Substitutions in a nanobody modelled against SdhE

The target was the FAD assembly factor SdhE from Gammaproteobacteria, with the sequence: MRTATRSARLRWMCRRGMKELDVLLEAFLEDHGAALEAGGWPQFEEFLQEEDDRLWAWIQGQVRPPEERYQELLEALHGRA

The starting nanobody, numbered sequentially along its chain, was: QVQLQESGGGLVQAGGSLRLSCAASGSAFSRDNMGWYRQAPGKEREFVAGIIYDGDTVYADSVKGRFTISRDNAKNTVYLQMNSLKPEDTAVYYCAVYPLYSLSGSYDDSDKRLYWGQGTQVTVSS

This is the structural model for those sequences.
Amino acid sequence: MRTATRSARLRWMCRRGMKELDVLLEAFLEDHGAALEAGGWPQFEEFLQEEDDRLWAWIQGQVRPPEERYQELLEALHGRA
Amino acid sequence: QVQLQESGGGLVQAGGSLRLSCAASGSAFSRDNMGWYRQAPGKEREFVAGIIYDGDTVYADSVKGRFTISRDNAKNTVYLQMNSLKPEDTAVYYCAVYPLYSLSGSYDDSDKRLYWGQGTQVTVSS
């Protein structure tokens, strides 16, 4: 019940209007759906609260994230292909 | 800043319908992701429905087929049409916005991307 709610909420939060970022986030949801439903990636909603240009700069390697716990997320997003 | 005002709540019999409205302030946010959450007494606030900037919609499984979210961009208003209401739908319903960009331009601990309204009570009697 809560897992179905998380999935709908995450799909809503990951559609942000920046094409390149939306593609990566939607791919992450697809690739990690089972883990997310099981409560994995507990930092993900907090990560999504961040501004698009900062997330993109971290993903592109232009700026180092302040939080070490985001490194695993960024590796999954960037190294996905 | 985003300001949200919900209306349309009330008391309704099971099987009935209500239409919630949420007026959003700011012409800059007519294309934001908008949505509805609800919180029943003693429970955590839960996502109900969302409309994405491009018009796509998502629903929690518990309300699919009964609830419809829509938006009037000219009025900066999002609606939740609630049909076939059940007693378990009883809750305070909160309008929410998830903006396409930060209003503050700041990332610090005061920068909350998800914003809430004050809520409107929906009570469904059996």

All structures and binding effects here are model predictions, and experiments might show otherwise.

Step 1 combined M34I and G35W in CDR1 with A96V in CDR3. The Met34 backbone had hydrogen-bonded to target Trp12, which Gly35 and Ala96 only grazed. When these substitutions were introduced, predicted binding declined, and the starting design remained the baseline. No reliable pose emerged. A bulky indole in place of glycine may have crowded target Trp12, although its effect was not isolated.

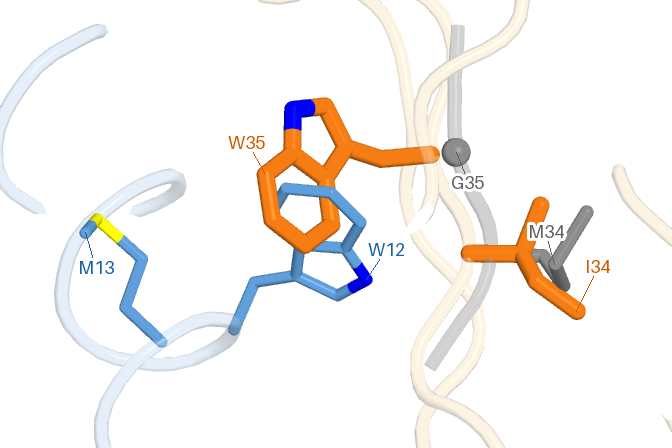
G35W and M34I overlaid on the baseline pose near target Trp12 and Met13, with old side chains gray, new ones orange and target residues blue. Only one of the repeated predictions is pictured each time, with dashes for its possible hydrogen bonds; the text counts only contacts that most of the models share.

Step 2 paired G35L with I52F and D56Y in CDR2. Gly35 had lain at the edge of target Trp12, Ile52 had packed against target Trp12 and Arg15, and Asp56 had formed a salt bridge with that arginine. The set rendered the binder less sticky in the model and was dropped. Its placement was uncertain, but added bulk or the loss of a negative charge beside target Arg15 could have been responsible.

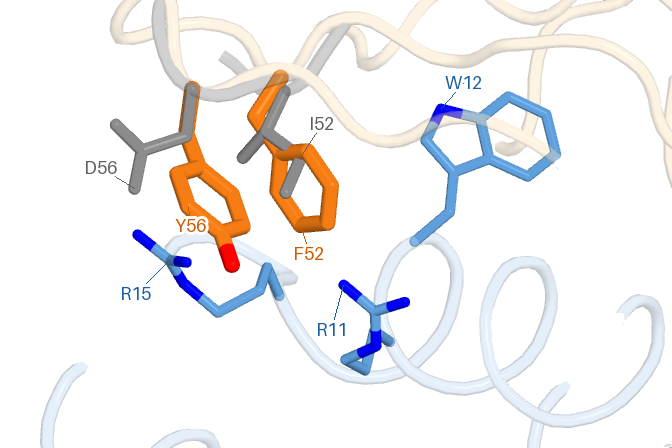
I52F and D56Y overlaid on the baseline pose near target Arg11, Trp12 and Arg15.

Step 3 tested N33M alone. Asn33, in CDR1, had rested on target Trp12 and hydrogen-bonded to the target backbone at Trp12 and Arg15. The variant was predicted to bind more loosely than the baseline and was not kept. It could not be positioned with confidence. Methionine lacks the side-chain amide of asparagine, so it probably left those backbone groups without a partner.

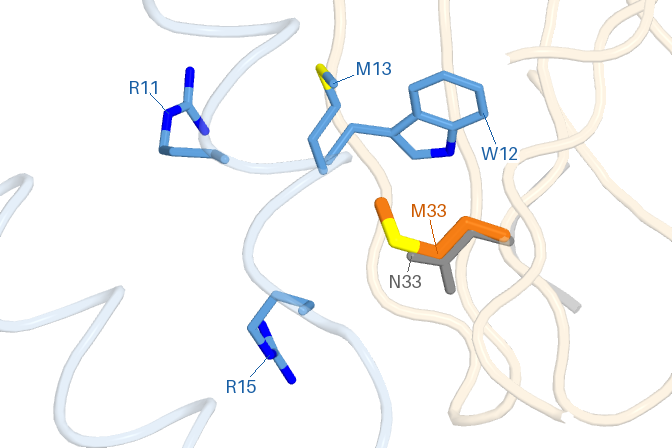
N33M overlaid on the baseline pose near target Arg11, Trp12, Met13 and Arg15.

Step 4 made Y98F in CDR3. Tyr98 had packed against target Trp12 and Met13, with hydrogen bonds to target Arg16 and the backbone of target Leu48. The prediction was a more potent binder, which became the baseline. Phe98 kept the packing without either hydrogen bond, while binder Ser102 drew away from target Glu51. The ring apparently mattered most, and burying the hydroxyl may have cost more than its bonds repaid.

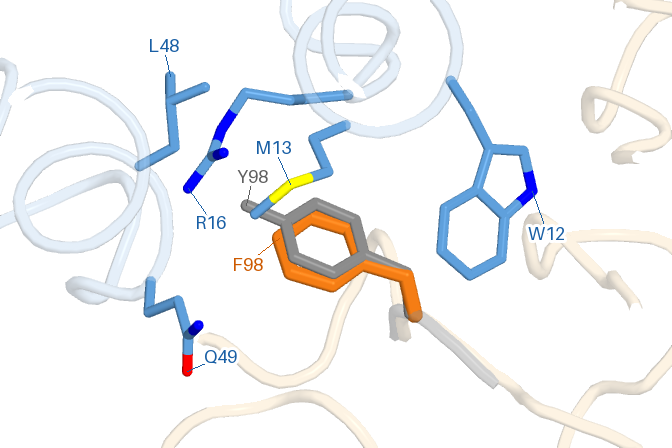
Y98F beside target Trp12, Met13, Arg16 and Leu48.

Step 5 introduced F98W, G105Y and L114D, all in CDR3. Phe98 had contacted target Trp12 and Met13, Leu114 had also leaned on Trp12, and Gly105 had no lasting contact. Predicted binding fell sharply, and the set was discarded. No dependable pose was obtained. A larger ring at 98 or a charge at 114 could each have disturbed the nonpolar surroundings of target Trp12.

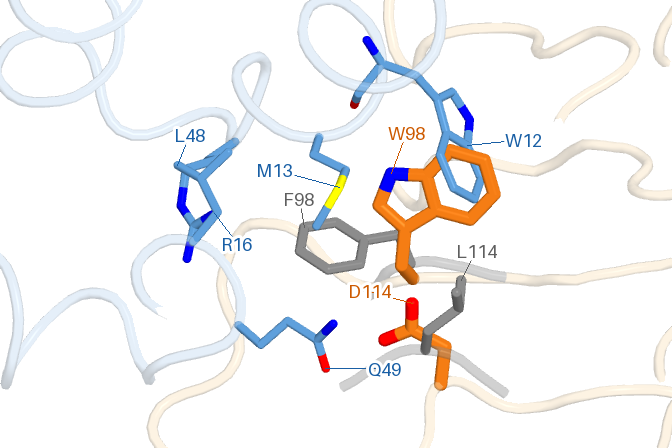
F98W and L114D overlaid on the baseline pose near target Trp12, Met13, Arg16 and Gln49.

Step 6 tested I52N, replacing the CDR2 isoleucine that lay against target Trp12 and Arg15. This left the modelled binder less sticky, so Ile52 stayed. Asn52 still touched target Arg15 but traded packing on Trp12 for a hydrogen bond to its backbone, and binder Tyr53 lost its hydrogen bond to target Asp22. The new polar contact seemed a poor exchange for nonpolar cover of the indole.

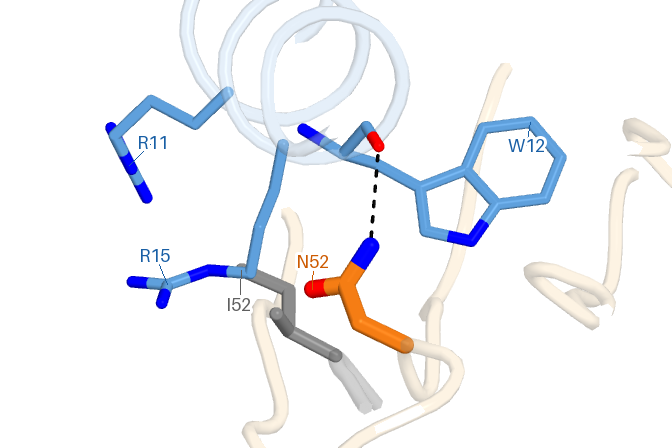
I52N beside target Arg11, Trp12 and Arg15.

Step 7 made Y101F at a CDR3 position with no persistent target contact. Computed binding was about level with the baseline, which was unchanged. Phe101 likewise stayed clear of the target, suggesting that the hydroxyl had contributed little.

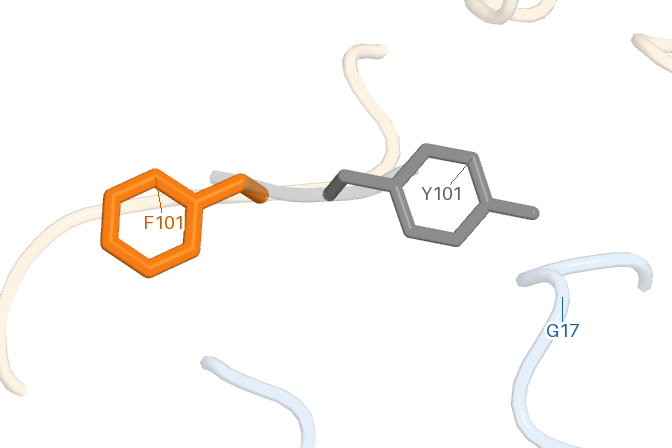
Y101F near target Gly17.

Step 8 combined Y59Q in CDR2 with R113N and L114V in CDR3. Tyr59 had brushed target Ala8, and Leu114 had packed on target Trp12. Arg113 had sat near the like-charged target Arg16, contacting target Gln49, the Glu50 backbone and, through a salt bridge, Asp52. The variant was predicted to be less potent and was set aside. Its pose was unresolved; losing the positive charge or shortening the leucine were both plausible causes.

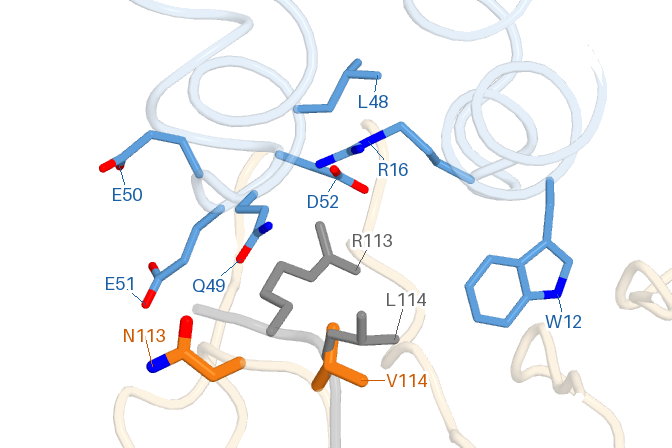
R113N and L114V overlaid on the baseline pose near target Trp12, Arg16 and Leu48 through Asp52.

Step 9 introduced M34V, S102R and R113K. Met34 had bonded to target Trp12 through its backbone, Ser102 had skimmed target Glu51, and Arg113 had engaged target Gln49, Glu50 and Asp52. Predicted binding improved, and all three entered the baseline. Val34 preserved the backbone bond, and Arg102 found no stable partner. Lys113 kept the salt bridge to target Asp52, packed against target Arg16 and Gln49 through Glu51, and formed a backbone hydrogen bond with Gln49. Binder Tyr101 gained a backbone bond to target Arg16 and packing on target Met18 and Asp52. CDR3 may have settled more closely against the acidic loop, though no single substitution could be credited.

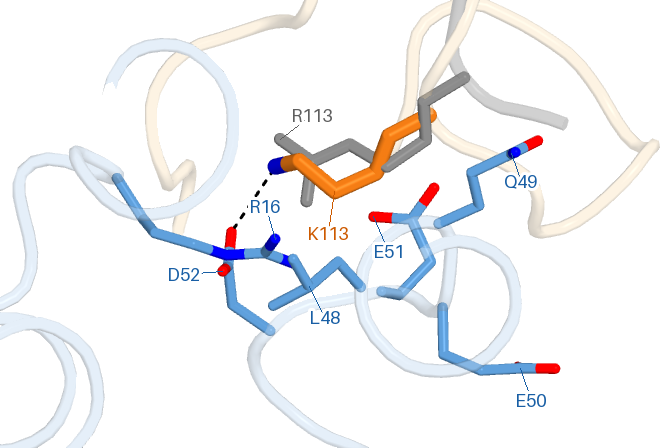
R113K beside target Arg16 and Leu48 through Asp52.

Step 10 brought together I52F, S106Y and K112T. Ile52 had covered target Trp12 and Arg15. In CDR3, Ser106 had no regular contact, while Lys112 had packed on target Gln49 and paired with target Glu50. The modelled binder became much less sticky, and the set was rejected. Removing the salt bridge or adding aromatic bulk may have contributed, but without a trustworthy pose the cause remained open.

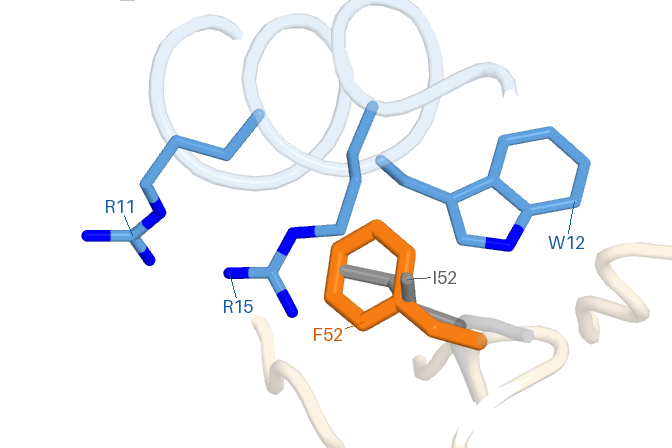
I52F near target Arg11, Trp12 and Arg15.

Step 11 combined I52F and K112T with A28S in CDR1. Ala28 had stood clear of the target, whereas Ile52 had touched target Trp12 and Arg15, and Lys112 target Gln49 and Glu50. Binding was predicted to be looser, and the baseline stood. Phe52 additionally reached target Arg11, and Thr112 hydrogen-bonded to target Gln49 without the salt bridge. Binder Tyr53 lost its bond to target Asp22, and binder Val58 its packing on Arg11. These mixed changes did not clearly explain the decline.

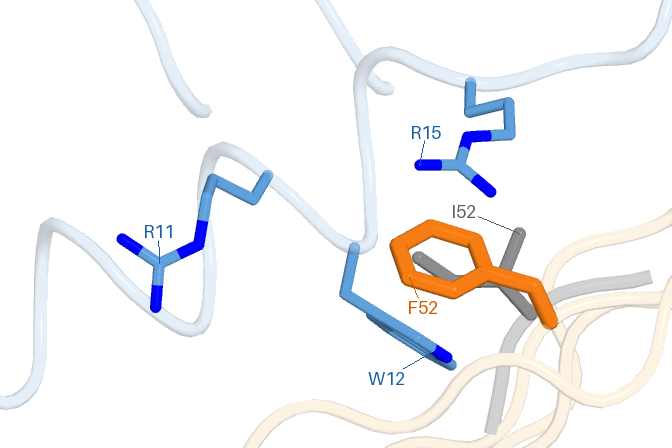
I52F beside target Arg11, Trp12 and Arg15.

Step 12 made I52V, D54G and V97F. Ile52 had packed on target Trp12 and Arg15, Asp54 in CDR2 had formed a salt bridge with Arg15, and Val97 in CDR3 had scarcely reached Trp12. Predicted potency was far lower, and none was retained. The binding geometry was uncertain, but trimming both CDR2 side chains would plausibly have deprived target Arg15 of packing and a countercharge.

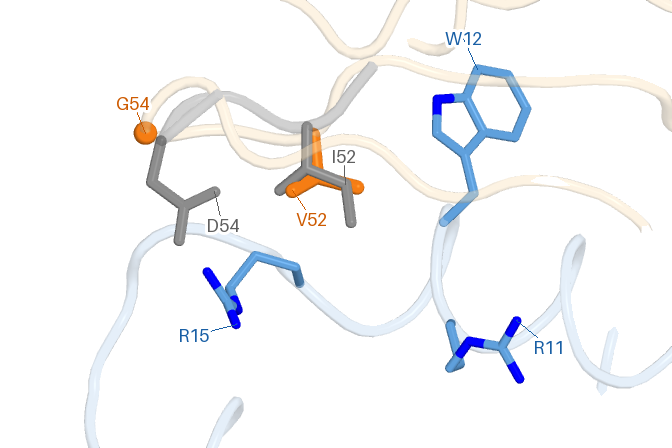
I52V and D54G near target Arg11, Trp12 and Arg15.

Step 13 introduced Y53F, L100F and K112L. Tyr53 in CDR2 had packed on target Arg15 and Gly17 and hydrogen-bonded to target Asp22. Leu100 in CDR3 had lain against target Arg16 and Gly17, and Lys112 against target Gln49 and Glu50. Predicted binding dropped steeply, so the baseline was kept. No convincing pose resulted. The set removed two polar groups and may also have crowded the target loop at Gly17.

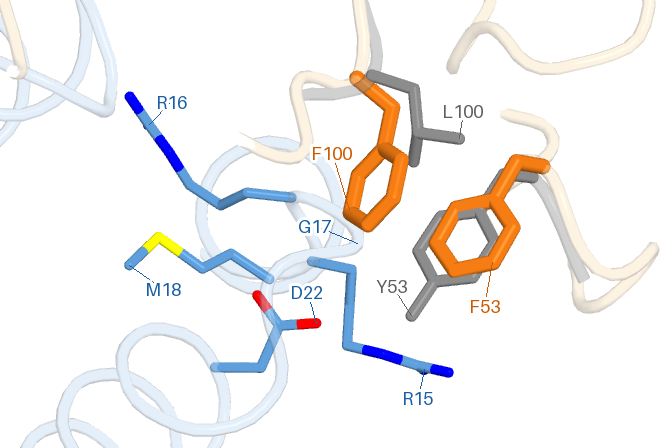
Y53F and L100F overlaid on the baseline pose near target Arg15, Arg16, Gly17 and Asp22.

Step 14 combined Y53R, A96V and L114S. Tyr53 had contacted target Arg15, Gly17 and Asp22, Ala96 had grazed target Trp12, and Leu114 had packed on target Trp12 and Gln49. The binder was computed to be far less sticky and was abandoned. Although the pose was unreliable, Arg53 might have been repelled by target Arg15, and serine would have offered Trp12 little nonpolar surface.

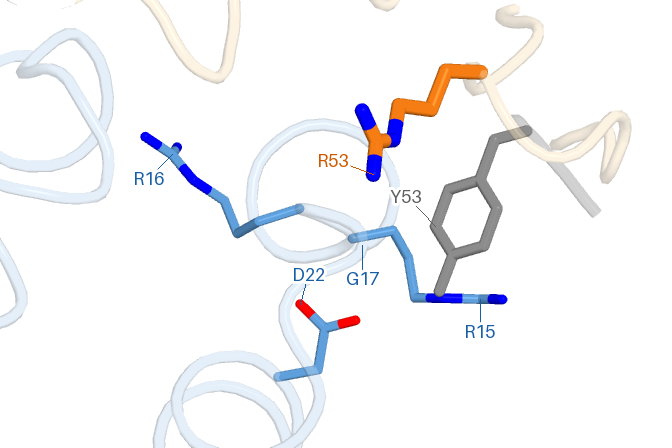
Y53R near target Arg15, Arg16, Gly17 and Asp22.

Step 15 tested A96V, Y101M and K112N. Ala96 had only just met target Trp12, Tyr101 had engaged target Arg16, Met18 and Asp52, and Lys112 target Gln49 and Glu50. The model indicated looser binding, and these were not carried forward. Val96 packed on target Trp12, Asn112 hydrogen-bonded to target Glu51, and binder Leu103 reached target Asp53. However, Met101 kept only a glancing contact with target Asp52, binder Lys113 lost its backbone bond to target Gln49, and binder Ala60 left target Thr5. Those losses may have outweighed the gains.

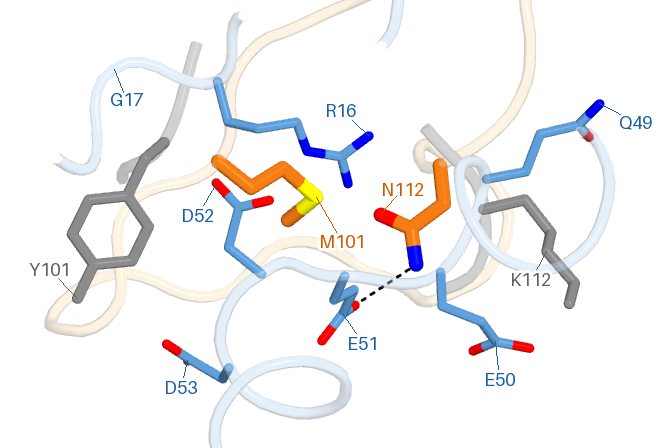
Y101M and K112N near target Arg16, Gly17 and Gln49 through Asp53.

Step 16 made G35S, Y53A and D111E. Gly35 had bordered target Trp12, Tyr53 had touched target Arg15, Gly17 and Asp22, and Asp111 in CDR3 had formed a salt bridge with target Arg54. Expected potency was greatly reduced, and the set was dropped. The complex could not be modelled confidently. Loss of the ring at 53 was a plausible contributor, though the other substitutions could not be excluded.

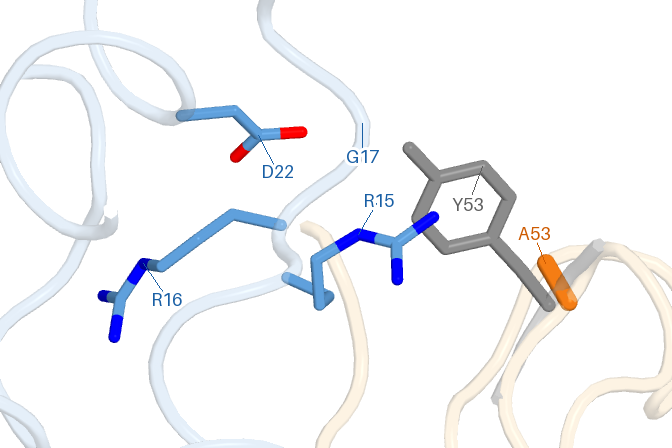
Y53A overlaid on the baseline pose near target Arg15, Arg16, Gly17 and Asp22.

Step 17 introduced L100I, R102S and L114V. Leu100 had packed on target Arg16 and Gly17, Arg102 had lacked a steady partner, and Leu114 had contacted target Trp12 and Gln49. Predicted binding declined markedly, leaving the baseline in place. No secure pose was found. Side chains that branch nearer the backbone may have fitted the two leucine sites poorly, and a positive charge was also lost.

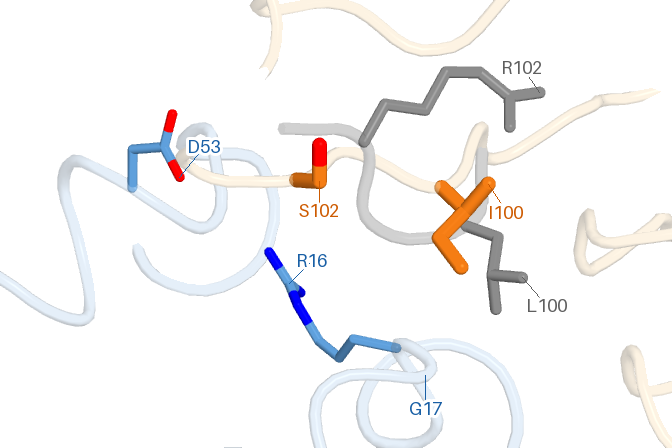
L100I and R102S overlaid on the baseline pose near target Arg16, Gly17 and Asp53.

Step 18 combined Y53E, Y59W and K113D. Tyr53 had met target Arg15, Gly17 and Asp22, and Tyr59 had brushed target Ala8. Lys113 had lain along target Arg16 and Gln49 through Glu51, pairing with target Asp52. The modelled binder was much less sticky and was discarded. Its placement was doubtful, but the new carboxylates could have been repelled by target Asp22 and the acidic loop.

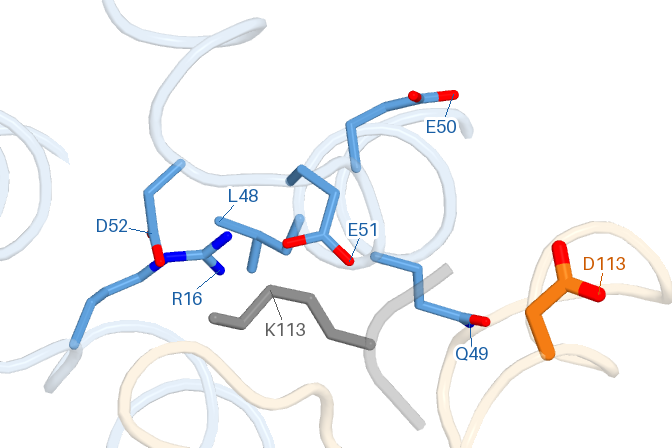
K113D overlaid on the baseline pose near target Arg16 and Leu48 through Asp52.

Step 19 joined I52F and K112T with P99V in CDR3. Ile52 had packed on target Trp12 and Arg15, Lys112 had engaged target Gln49 and Glu50, and Pro99 had no sustained contact. Binding was predicted to be tighter, and all three were adopted. Phe52 extended its packing to target Arg11, Thr112 only skimmed target Gln49, and Val99 stayed off the target. Binder Asp56 gained packing on target Arg15, and binder Arg102 and Lys113 formed salt bridges with target Glu51. Binder Tyr53, Val58 and Asp61 lost contacts with target Asp22, Arg11 and Ala4, respectively. This variant differed from that of step 11 only in carrying P99V rather than A28S, so replacing proline may have let CDR3 adjust, although a penalty from A28S was also possible.

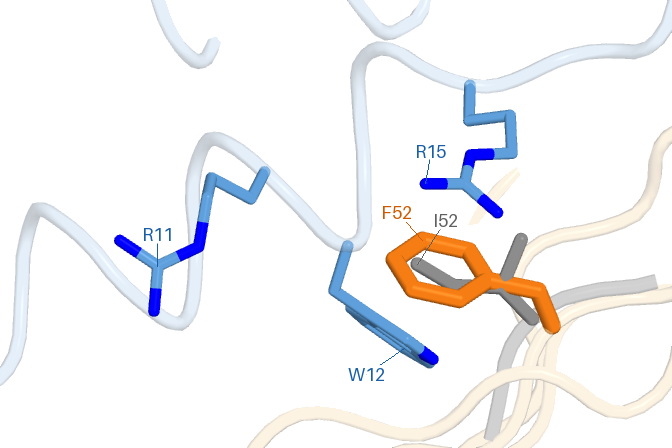
I52F beside target Arg11, Trp12 and Arg15.

The best design overall carried M34V, I52F, Y98F, P99V, S102R, K112T and R113K. It was predicted to bind far better than the starting nanobody, with moderate confidence in its interface. Its sequence was: QVQLQESGGGLVQAGGSLRLSCAASGSAFSRDNVGWYRQAPGKEREFVAGIFYDGDTVYADSVKGRFTISRDNAKNTVYLQMNSLKPEDTAVYYCAVFVLYRLSGSYDDSDTKLYWGQGTQVTVSS

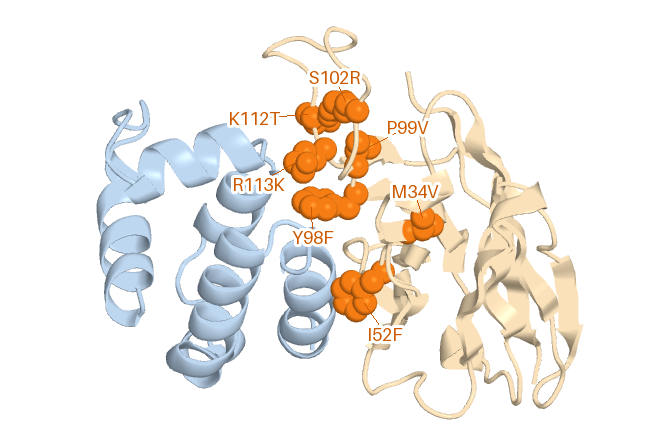
The final complex, with the target pale blue, the binder pale orange and side chains that differ from the start as orange spheres.

The predictions favored aromatic and nonpolar side chains around target Trp12, supplied by framework Tyr37 and Phe47 together with Phe52, Phe98 and Leu114. Asn33 and the Val34 backbone added hydrogen bonds there. Single substitutions supported phenylalanine over tyrosine at 98, asparagine over methionine at 33 and isoleucine over asparagine at 52, while phenylalanine at 52 helped form an improved design in only one combination.

They also favored complementary charges on either side: binder Asp54 and Asp56 for target Arg15, framework Glu44 for target Arg2, and binder Arg102 and Lys113 for the acidic loop at target Glu51. Binder Tyr53 and Leu100 covered the target loop around Arg16. On the weaker evidence of combined substitutions, the predictions argued against enlarging Gly35, replacing Tyr53 or Leu100, shortening Leu114 or making it polar, and removing the charge at 54, 56 or 113.